# Mutations in an antibody Fv against a DUF1659 domain-containing protein

The target is a DUF1659 domain-containing protein from Alkalibacillus.

Target sequence: MAQKIDSQLQLIYQTGVDGEGNSVFKTQRYNNVKPEATNDQVMTVAQALSNLCDHALSEAVRQDDTLLVGDQN

Starting antibody Fv, with heavy-chain residues prefixed H: and light-chain residues L:, each chain numbered sequentially: VH: QVQLVQSGAEVKKPGASVKVSCKASGYTFTKHTISWVRQAPGQGLEWMGWIIPLSGFTSYNQKLQGRVTMTTDTSTSTAYMELRSLRSDDTAVYYCARQGLSGSLALDYWGQGTLVTVSS VL: DIVMTQSPDSLAVSLGERATINCKSSQSLYIDLLDKNFLTWYQQKPGQPPKLLIYWASTRASGVPDRFSGSGSGTDFTLTISSLQAEDVAVYYCQSNASLPLTFGQGTKLEIK

Here is the predicted structure of the unmutated complex.
């Protein structure tokens, strides 16, 4: 049976514009996301982390690793 | 000084729509998420959803999903909340409120409220 | 949804005395990643919008008198007014910010005895 075993939250921020007019982005990753946490719980944490880092949040992405269980024994 | 000024009271019939505006001043509009919260007469507070002005990203209370749309106009520092298919139990004072930057998601400044009355 | 239950629904307290308002959540509001409790308190006086009092369960917002204090963690939280003043007559709400939708307690009406 498939089950989530690891979850990572990625916050993608627009941190500025360079001298050529291109948007500058920064990605921060957080590995301590409980796999059983709901997206609704993760979304409030994403907002909190965005506020603490003083950058404009562009995207929040959740990546989950799912174990596809084979035969035991 | 931070100020959120909302549009005036409205009287609507069931089935109609209402769009409430919230003009922000005294801060950088795009740095703060805006929440909408309503309060039926004599009742408690109900969170309706939020909008991130920079991206336009929204999250809505699922009790209202399908009937609510939140938007912003960054050129005028104004947030909008539209509620469609109004029912009598949508009669409430509607508040816009600014999310602070502490990370707690606390709503640090509130508009004065807009009474929306839905009557047959 | 996280259900927030306040107690009592109303209370009357004499001027200068201590008022205590409890808030219990149906799920823990503690977030390991942030080492914080996502609990906020608001005060709402008649005819006014709510006003932020306490965030992160125990941190007073700017301009809030120090007679207001918040405590608790996990699922059990308390708002305390150490010496009640006449202007403290209001309805007090706790709020969970730990999951969408954000939810409020039913409110506690505080009156002068």
């Amino acid at each position: 049976m498939a089950q989530k075993i690891d979850s990572q939250l990625q916050l993608i921020y627009q941190t500025g514009v360079d001298g050529e007019g291109n948007s500058v982005f920064k990605t921060q990753r957080y590995n301590n996301v409980k796999p059983e946490a709901t997206n609704d719980q993760v979304m409030t944490v994403a907002q909190a982390l965005s506020n603490l880092c003083d950058h404009a949040l562009s995207e929040a992405v959740r990546q989950d690793d799912t174990l596809l269980v084979g035969d035991q024994n | 000084q931070v100020q959120l000024v909302q549009s005036g009271a409205e009287v609507k019939k069931p089935g109609a729509s209402v769009k409430v505006s919230c003009k922000a001043s005294g801060y950088t509009f795009t740095k703060h998420t805006i929440s909408w919260v309503r309060q039926a007469p004599g009742q408690g507070l109900e969170w309706m959803g939020w909008i991130i002005p920079l991206s336009g990203f929204t999250s809505y209370n699922q009790k209202l999903q399908g009937r609510v749309t939140m938007t912003t106009d960054t050129s005028t520092s104004t947030a909008y909340m539209e509620l469609r298919s109004l029912r009598s139990d949508d009669t409430a004072v509607y508040y816009c409120a600014r999310q602070g930057l502490s990370g707690s998601l606390a709503l640090d400044y509130w508009g004065q409220g807009t009474l929306v009355t839905v009557s047959s | 949804d996280i259900v927030m239950t306040q107690s009592p629904d109303s209370l009357a307290v004499s001027l200068g005395e201590r008022a205590t308002i409890n808030c219990k959540s149906s799920q823990s509001l503690y977030i390991d990643l942030l080492d914080k409790n996502f609990l906020t308190w608001y005060q709402q006086k008649p005819g006014q919008p709510p006003k932020l009092l306490i965030y992160w369960a125990s941190t007073r917002a700017s301009g809030v008198p120090d007679r207001f204090s918040g405590s608790g963690s996990g699922t059990d939280f308390t708002l305390t007014i150490s010496s009640l003043q006449a202007e403290d007559v209001a309805v007090y709400y706790c709020q969970s910010n730990a999951s969408l939708p954000l939810t409020f307690g039913q409110g506690t009406k505080l009156e002068i005895k």

Every structure and every effect on binding described here is computed, the effects coming from a structure prediction model's scoring of the interface; none is measured.

## Trial 1: L:L34F and L:S99Y

In the variant carrying L:L34F (CDR-L1) and L:S99Y (CDR-L3), predicted recognition of the target is poorer than in the working design, which stays unchanged. L:Leu34 sits against the target's Leu49, and phenylalanine extends that contact to Ala48. L:Ser99 and its tyrosine replacement both touch Gln41. Elsewhere, L:Leu33 loses Tyr30, L:Phe38 loses Thr44, and the backbone hydrogen bond from L:Asn97 to Thr44 disappears. The added aromatic bulk probably shifts the light chain slightly, but the two mutations cannot be separated.

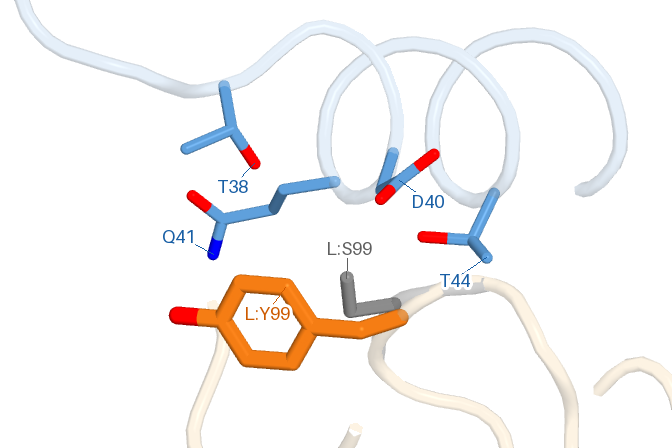
Close-up of L:S99Y, with the old side chain in gray, the new one in orange and the target's Thr38, Asp40, Gln41 and Thr44 in blue. Dashes in these pictures mark polar contacts in a single prediction; the discussion ignores those that don't recur across predictions.

## Trial 2: H:I52N, H:F57Y and L:L100W

With H:I52N and H:F57Y (both CDR-H2) and L:L100W (CDR-L3) introduced, predicted affinity for the target worsens by a large margin, and the working design is kept. Before the change, H:Ile52 only grazes Gln47, H:Phe57 lies against Met43, and L:Leu100 contacts Asp40, Met43 and Thr44 while pairing backbone to backbone with Asp40. The model finds no reliable placement for the variant, so no new contacts can be compared. Tryptophan may simply be too large for the space leucine fills, though any of the three mutations could be responsible.

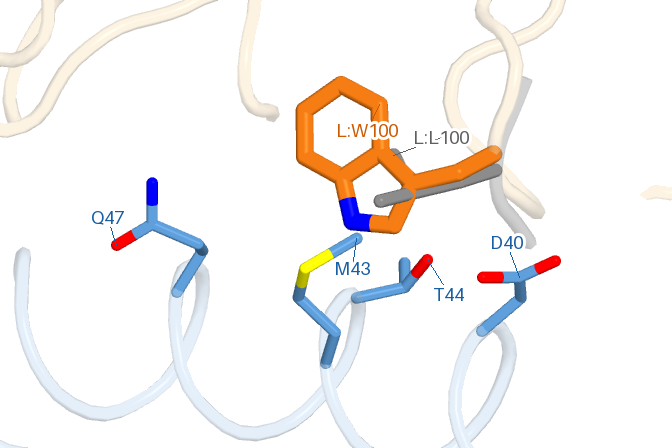
Close-up of L:L100W with the target's Asp40, Met43, Thr44 and Gln47.

## Trial 3: H:G100S, L:F38W and L:L102S

Against the target, the variant with H:G100S (CDR-H3), L:F38W (CDR-L1) and L:L102S (CDR-L3) is predicted to perform about on par with the working design, and it is not carried forward. H:Gly100 gives up its backbone hydrogen bond to Asn51, and serine makes only slight contact there. L:Trp38 keeps the contacts of L:Phe38 with Thr44 and Ala48 and adds Val45. L:Leu102 has little contact with Thr44, and serine has none that lasts. The wider aromatic contact may offset the lost hydrogen bond.

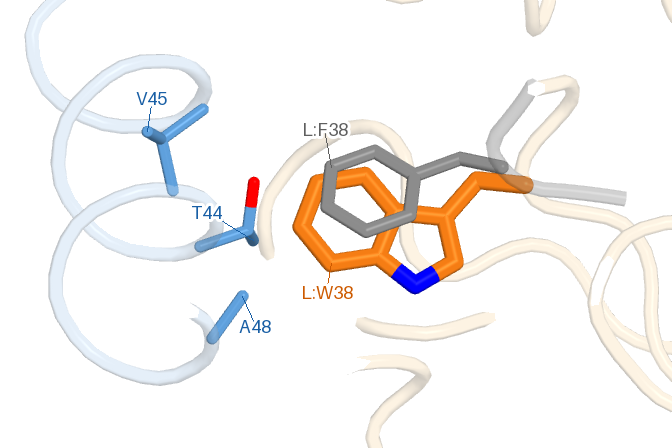
Close-up of L:F38W with the target's Thr44, Val45 and Ala48.

## Trial 4: H:G100N, L:I31F and L:L34Y

H:G100N (CDR-H3), L:I31F and L:L34Y (both CDR-L1), applied together to this binder, yield what is predicted to be a much looser binder of the target, and the working design stands. The local contacts look healthy. H:Asn100 retains the backbone hydrogen bond to Asn51, L:Phe31 still meets Val45, and L:Tyr34 adds Ala48 and Leu52 to Leu49, with side-chain hydrogen bonds to the backbone of Ala48 and Leu49. H:Ser55 also gains Ser58. Against this, L:Leu33 loses Tyr30, L:Phe38 loses Thr44, and L:Asn97 loses its backbone hydrogen bond to Thr44. These losses match those of the first trial, but they do not explain why the drop is so much larger here.

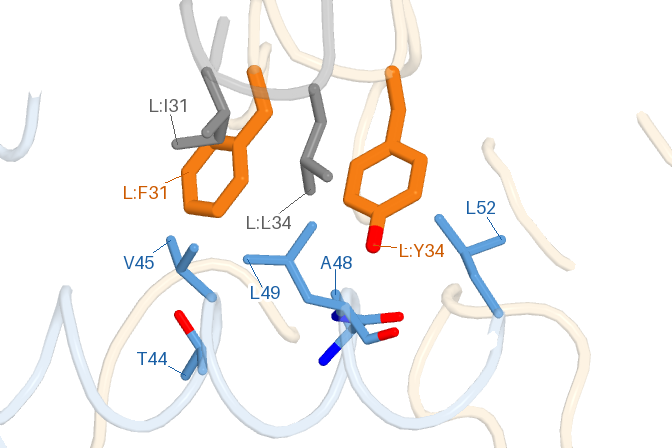
Close-up of L:L34Y and L:I31F with the target's Thr44, Val45, Ala48, Leu49 and Leu52.

## Trial 5: H:I52T and H:L105F

In the variant with H:I52T (CDR-H2) and H:L105F (CDR-H3), predicted recognition of the target is far poorer than in the working design, which is retained. H:Leu105 nestles among Thr44, Gln47 and Ala48, whereas H:Ile52 has only marginal contact with Gln47. The variant has no dependable modelled placement, so its contacts are unknown. Phenylalanine is as nonpolar as leucine but larger, so a problem of size at position 105 is a reasonable inference, not one this pair of mutations isolates.

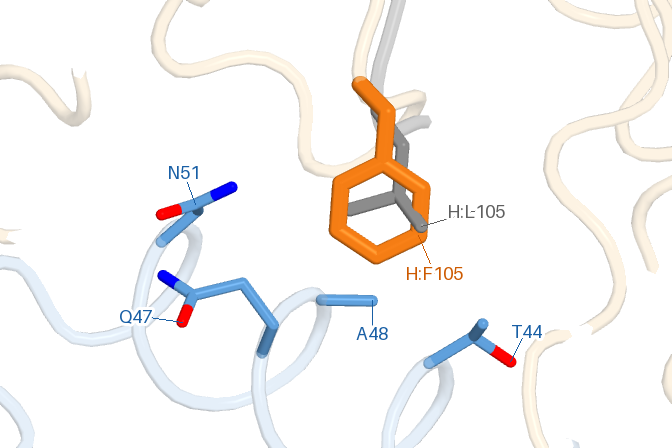
Close-up of H:L105F with the target's Thr44, Gln47, Ala48 and Asn51.

## Trial 6: H:G100P

With the single mutation H:G100P (CDR-H3), predicted affinity for the target improves, and the proline is carried into the working design. The gain comes despite the loss of the backbone hydrogen bond from H:Gly100 to Asn51, a residue the proline hardly meets. Contacts appear in CDR-H2 instead: H:Trp50 hydrogen-bonds to Gln47, H:Ile52 reaches Ala56, and H:Ser55 reaches Ser58. L:Phe38 no longer touches Thr44. Because proline is more rigid than glycine, it may steady the loop, although the contacts do not show this directly.

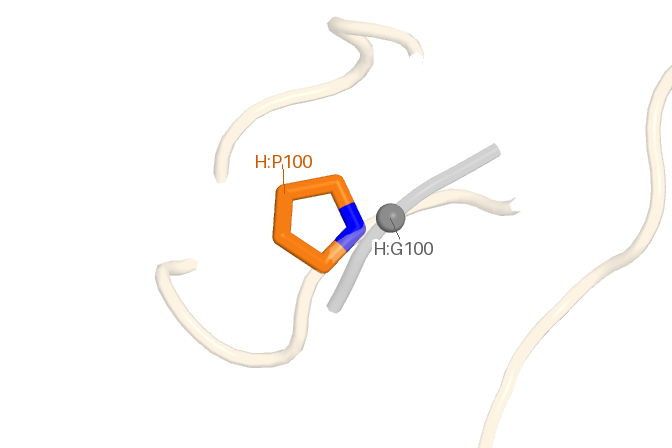
Close-up of H:G100P, with no target residue close enough to be drawn.

## Trial 7: H:L105Q and L:F38Y

Against the target, the variant with H:L105Q (CDR-H3) and L:F38Y (CDR-L1) is predicted to perform far worse than the working design, which is unchanged. H:Leu105 still contacts Thr44, Gln47 and Ala48, while L:Phe38 now contacts only Ala48. No trustworthy arrangement of the variant emerges. Glutamine puts a polar group where leucine makes nonpolar contact, a plausible cause, but the tyrosine changes at the same time.

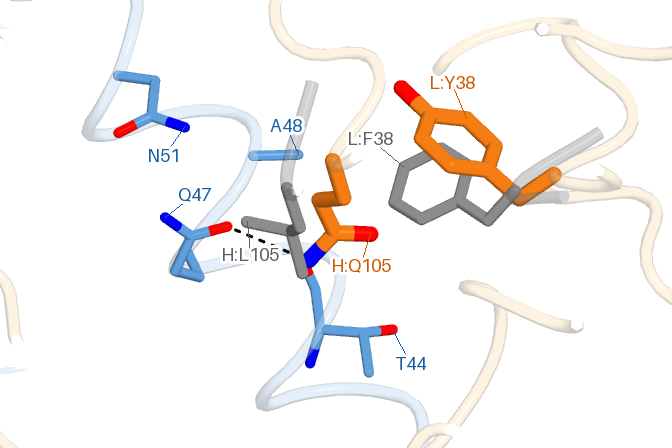
Close-up of H:L105Q and L:F38Y with the target's Thr44, Gln47, Ala48 and Asn51.

## Trial 8: H:T33G and H:L54N

H:T33G (CDR-H1) and H:L54N (CDR-H2), applied to this binder, yield a far looser predicted binder of the target, and neither is kept. H:Thr33 hydrogen-bonds to Gln47, and H:Leu54 rests on Ala56. The model cannot position the variant with confidence. Glycine has no side chain with which to replace threonine's hydroxyl, and asparagine is more polar than leucine beside an alanine; either loss could matter.

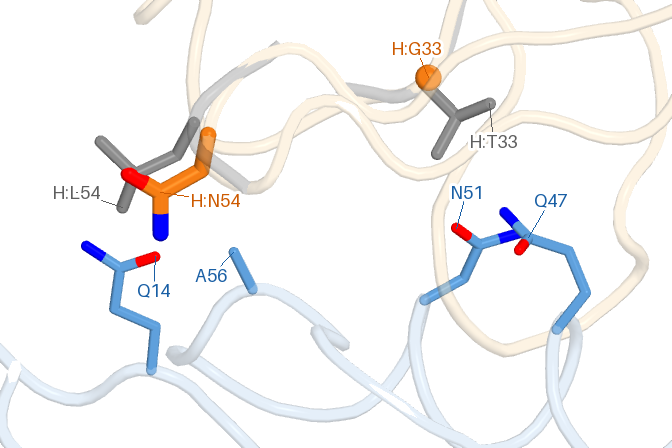
Close-up of H:L54N and H:T33G, the variant laid onto the earlier design's pose, with the target's Gln14, Gln47, Asn51 and Ala56.

## Trial 9: H:S55F and H:L105N

In the variant with H:S55F (CDR-H2) and H:L105N (CDR-H3), predicted recognition of the target is far poorer than in the working design, which remains in place. The side chain of H:Ser55 hydrogen-bonds to the backbone of Leu57 and touches Ser58, and H:Leu105 keeps its contacts with Thr44, Gln47 and Ala48. Neither replacement can be placed reliably. Phenylalanine cannot make serine's side-chain hydrogen bond, and asparagine is polar where leucine is not, so both mutations are suspect.

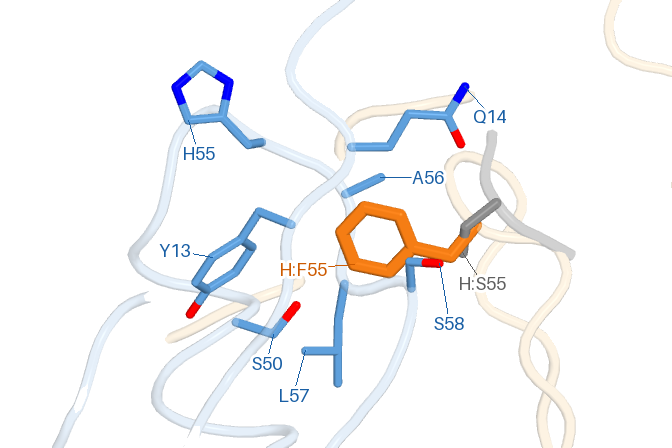
Close-up of H:S55F, the variant laid onto the earlier design's pose, with the target's Tyr13, Gln14, Ser50, His55, Ala56, Leu57 and Ser58.

## Trial 10: H:S55T and L:I31Q

With H:S55T (CDR-H2) and L:I31Q (CDR-L1), predicted affinity for the target improves, and both mutations join the working design. H:Thr55 keeps the side-chain hydrogen bond to the backbone of Leu57 and the contact with Ser58, and adds contacts with Ala56 and Leu57. L:Gln31 meets Val45 just as isoleucine does. H:Ile52 loses Ala56, and L:Asp32 loses some contact with Lys34. Threonine's extra methyl group beside a retained hydroxyl is a likely contributor, but the share due to L:I31Q is unknown.

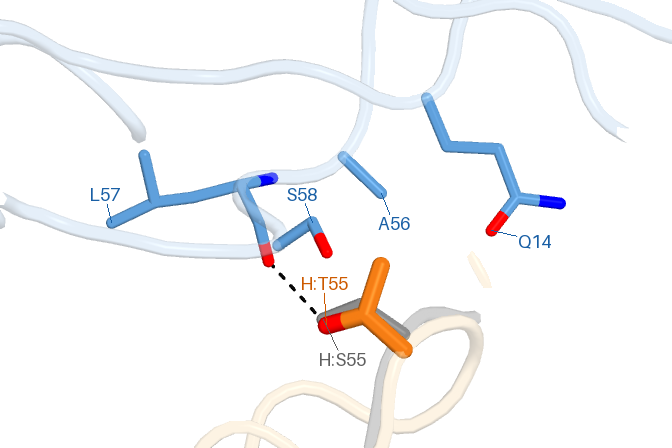
Close-up of H:S55T with the target's Gln14, Ala56, Leu57 and Ser58.

## Trial 11: H:I52L, H:L54P and L:D32M

Against the target, the variant with H:I52L and H:L54P (both CDR-H2) and L:D32M (CDR-L1) is predicted to perform far worse than the working design, which is kept. H:Ile52 now touches Leu57, H:Leu54 covers Ala56, and L:Asp32 forms a salt bridge with Lys34. The variant has no settled modelled pose. Methionine carries no charge and cannot form that salt bridge, which may contribute, but the two CDR-H2 mutations are equally open to suspicion.

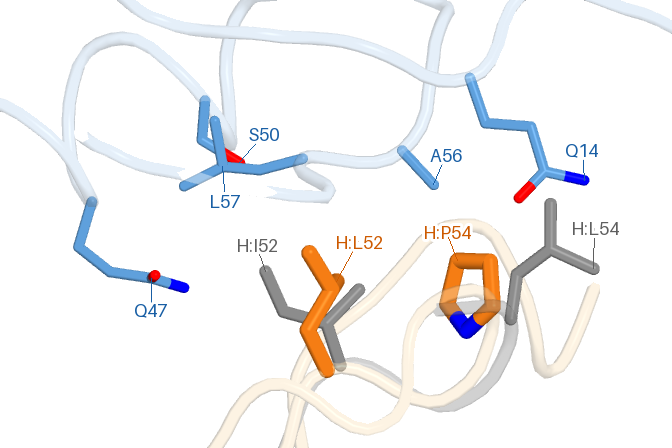
Close-up of H:I52L and H:L54P, the variant laid onto the earlier design's pose, with the target's Gln14, Gln47, Ser50, Ala56 and Leu57.

## Trial 12: H:T33L, H:T55H and H:S102R

H:T33L (CDR-H1), H:T55H (CDR-H2) and H:S102R (CDR-H3), applied to this binder, yield a much looser binder by prediction, and none is retained. H:Thr33 hydrogen-bonds to Gln47. H:Thr55 contacts Ala56, Leu57 and Ser58, with its side chain bonded to the backbone of Leu57. H:Ser102 lies at the edge of Leu52. The variant's position is too uncertain to read. Leucine cannot make threonine's hydrogen bond, one likely cost among three simultaneous changes.

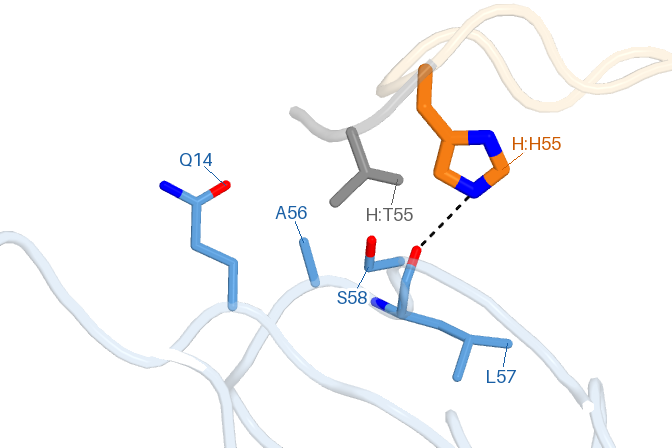
Close-up of H:T55H with the target's Gln14, Ala56, Leu57 and Ser58.

## Trial 13: H:W50Q, H:L101T and H:S102Y

In the variant with H:W50Q (CDR-H2), H:L101T and H:S102Y (both CDR-H3), predicted recognition of the target is far poorer than in the working design, which does not change. H:Gln50 preserves tryptophan's hydrogen bond to Gln47 but not its broad contact with Met43 and Gln47. Positions 101 and 102 touch Asn51 and Leu52 only lightly, before and after. H:Thr33 loses its hydrogen bond to Gln47, H:Ile52 loses Leu57, and H:Thr55 loses Ala56, while L:Asn97 gains a backbone hydrogen bond to Thr44. The missing aromatic surface at position 50 is the likeliest reason.

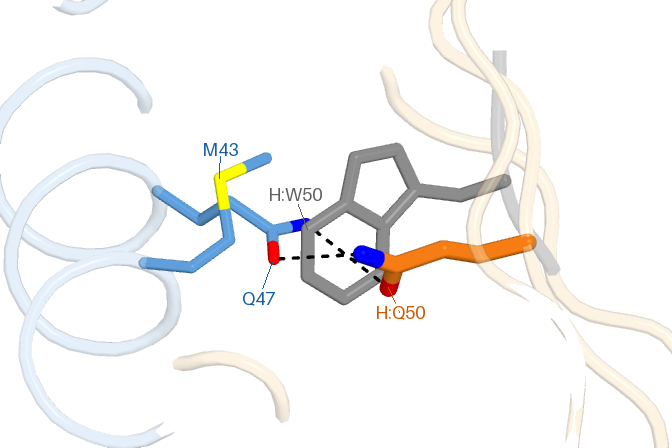
Close-up of H:W50Q with the target's Met43 and Gln47.

## Trial 14: H:T33S, H:I52T and H:L101K

With H:T33S (CDR-H1), H:I52T (CDR-H2) and H:L101K (CDR-H3), predicted affinity for the target improves, and all three enter the working design. H:Ser33 preserves the hydrogen bond to Gln47. H:Thr52 exchanges Leu57 for Ala56. H:Lys101 turns a glancing contact into a firm one with Asn51, and its side chain hydrogen-bonds to the backbone of Cys53. H:Phe57 gains Ser58, L:Asp32 gains contact with Lys34, and L:Asn97 gains a backbone hydrogen bond to Thr44. Lysine's long polar side chain offers the clearest explanation, though the three effects are not separated.

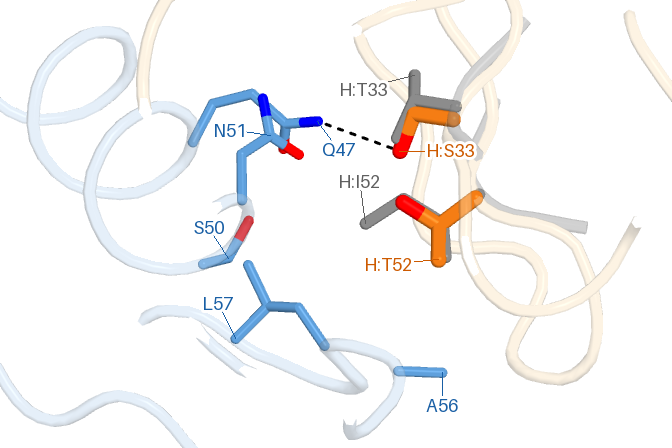
Close-up of H:I52T and H:T33S with the target's Gln47, Ser50, Asn51, Ala56 and Leu57.

## Trial 15: L:L34V

Against the target, the L:L34V variant (CDR-L1) is predicted to perform about on par with the working design, and leucine stays. L:Leu34 touches Val45 and Leu49; the shorter valine keeps only Leu49. Both side chains are nonpolar, which may be enough at this position.

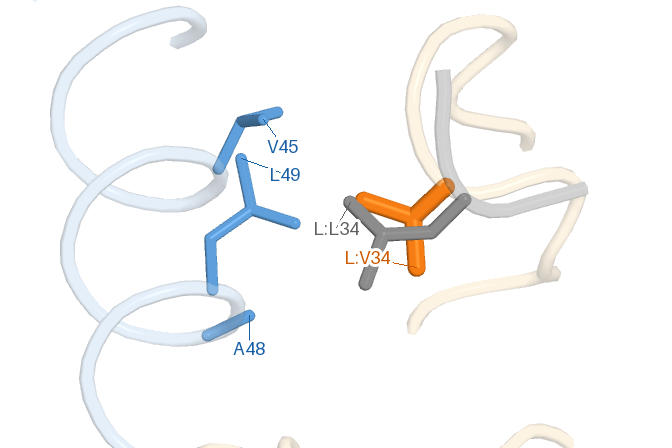
Close-up of L:L34V with the target's Val45, Ala48 and Leu49.

## Trial 16: L:F38T

L:F38T (CDR-L1), applied to this binder, yields a predicted binder of the target roughly equivalent to the working design, and phenylalanine is kept. L:Phe38 contacts Ala48, whereas threonine has no lasting contact with the target. In apparent compensation, L:Gln31 gains a hydrogen bond to Thr44 and L:Leu34 gains Ala48.

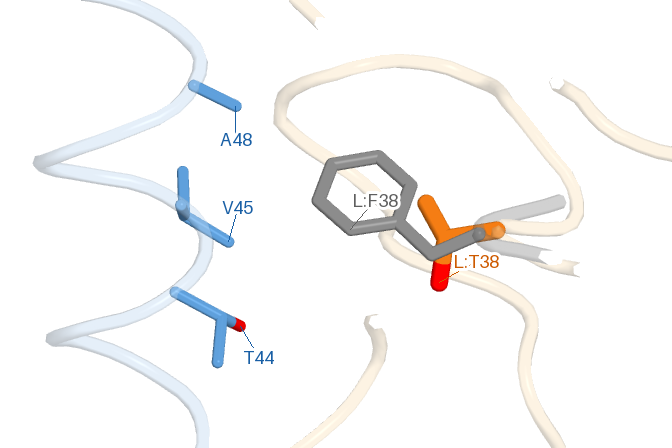
Close-up of L:F38T with the target's Thr44, Val45 and Ala48.

## Trial 17: H:S104R and L:L102G

In the variant with H:S104R (CDR-H3) and L:L102G (CDR-L3), predicted recognition of the target is far poorer than in the working design, which stands. H:Ser104 makes a backbone hydrogen bond to Asn51, and arginine makes no stable contact. L:Leu102 contributes little before the change and nothing after it. H:Ser33 and H:Trp50 both lose their hydrogen bonds to Gln47, and H:Phe57 loses Ser58. Arginine's size and charge probably disturb the loop, although L:L102G is not tested alone.

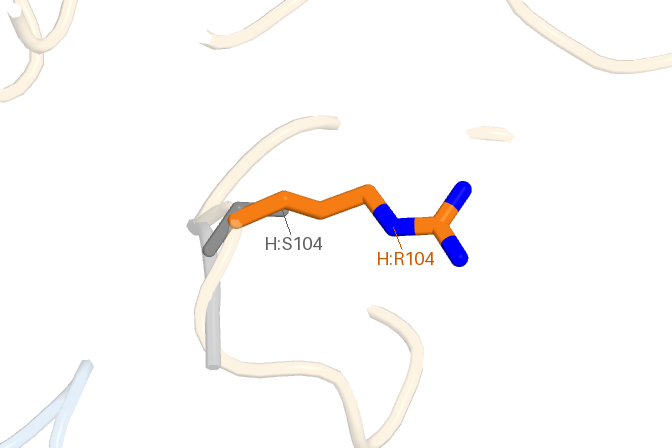
Close-up of H:S104R, with no target residue close enough to be drawn.

## The final design

The best design overall is the working design left by trial 14. It carries H:T33S, H:I52T, H:S55T, H:G100P, H:L101K and L:I31Q, and is predicted to bind far better than the starting antibody.

Final design: VH: QVQLVQSGAEVKKPGASVKVSCKASGYTFTKHSISWVRQAPGQGLEWMGWITPLTGFTSYNQKLQGRVTMTTDTSTSTAYMELRSLRSDDTAVYYCARQPKSGSLALDYWGQGTLVTVSS VL: DIVMTQSPDSLAVSLGERATINCKSSQSLYQDLLDKNFLTWYQQKPGQPPKLLIYWASTRASGVPDRFSGSGSGTDFTLTISSLQAEDVAVYYCQSNASLPLTFGQGTKLEIK

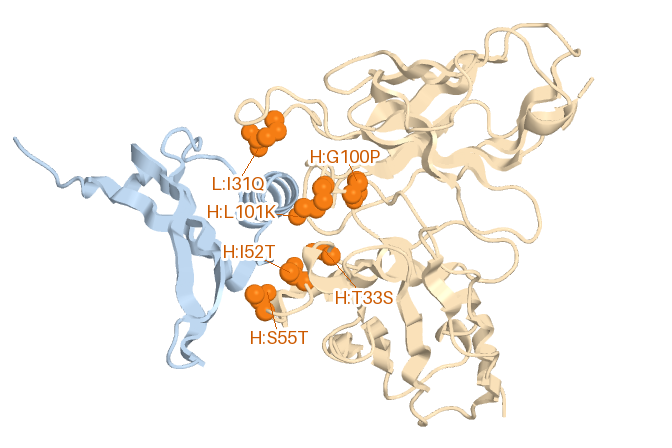
The whole final complex, with the target in pale blue, the binder in pale orange and the side chains that differ from the start as orange spheres.

## What this target wants from a binder

The predictions favor a heavy chain that surrounds Gln47 and reaches the strand from Ala56 to Ala60. Position H:33 favors a small hydroxyl side chain: serine is accepted, while glycine and leucine appear only in failing combinations. H:Trp50 supplies aromatic surface to Met43 and Gln47, and a hydrogen bond alone does not seem to replace it. H:55 favors threonine, which combines a hydroxyl with modest size; phenylalanine and histidine both occur in much weaker variants.

At H:105, leucine is the safest choice. Phenylalanine, glutamine and asparagine all accompany large predicted losses, though never alone. H:Leu54, beside Ala56, follows the same pattern with asparagine and proline. Proline at H:100 is the one improvement isolated as a single mutation. Lysine at H:101 is promising for its reach to the backbone of Cys53, and a small residue at H:104 appears preferable to arginine.

The light chain holds the other side of the helix through backbone hydrogen bonds to Thr44 and Asp40, and through L:Asp32, whose negative charge suits Lys34. Position L:34 accepts leucine or valine, whereas its larger aromatic replacements occur only in weaker variants. L:38 is tolerant, since threonine alone costs little. The predictions therefore favor keeping the nonpolar contacts at H:54 and H:105, keeping the small hydroxyl residues at H:33 and H:55, and avoiding added bulk where the fit is already close.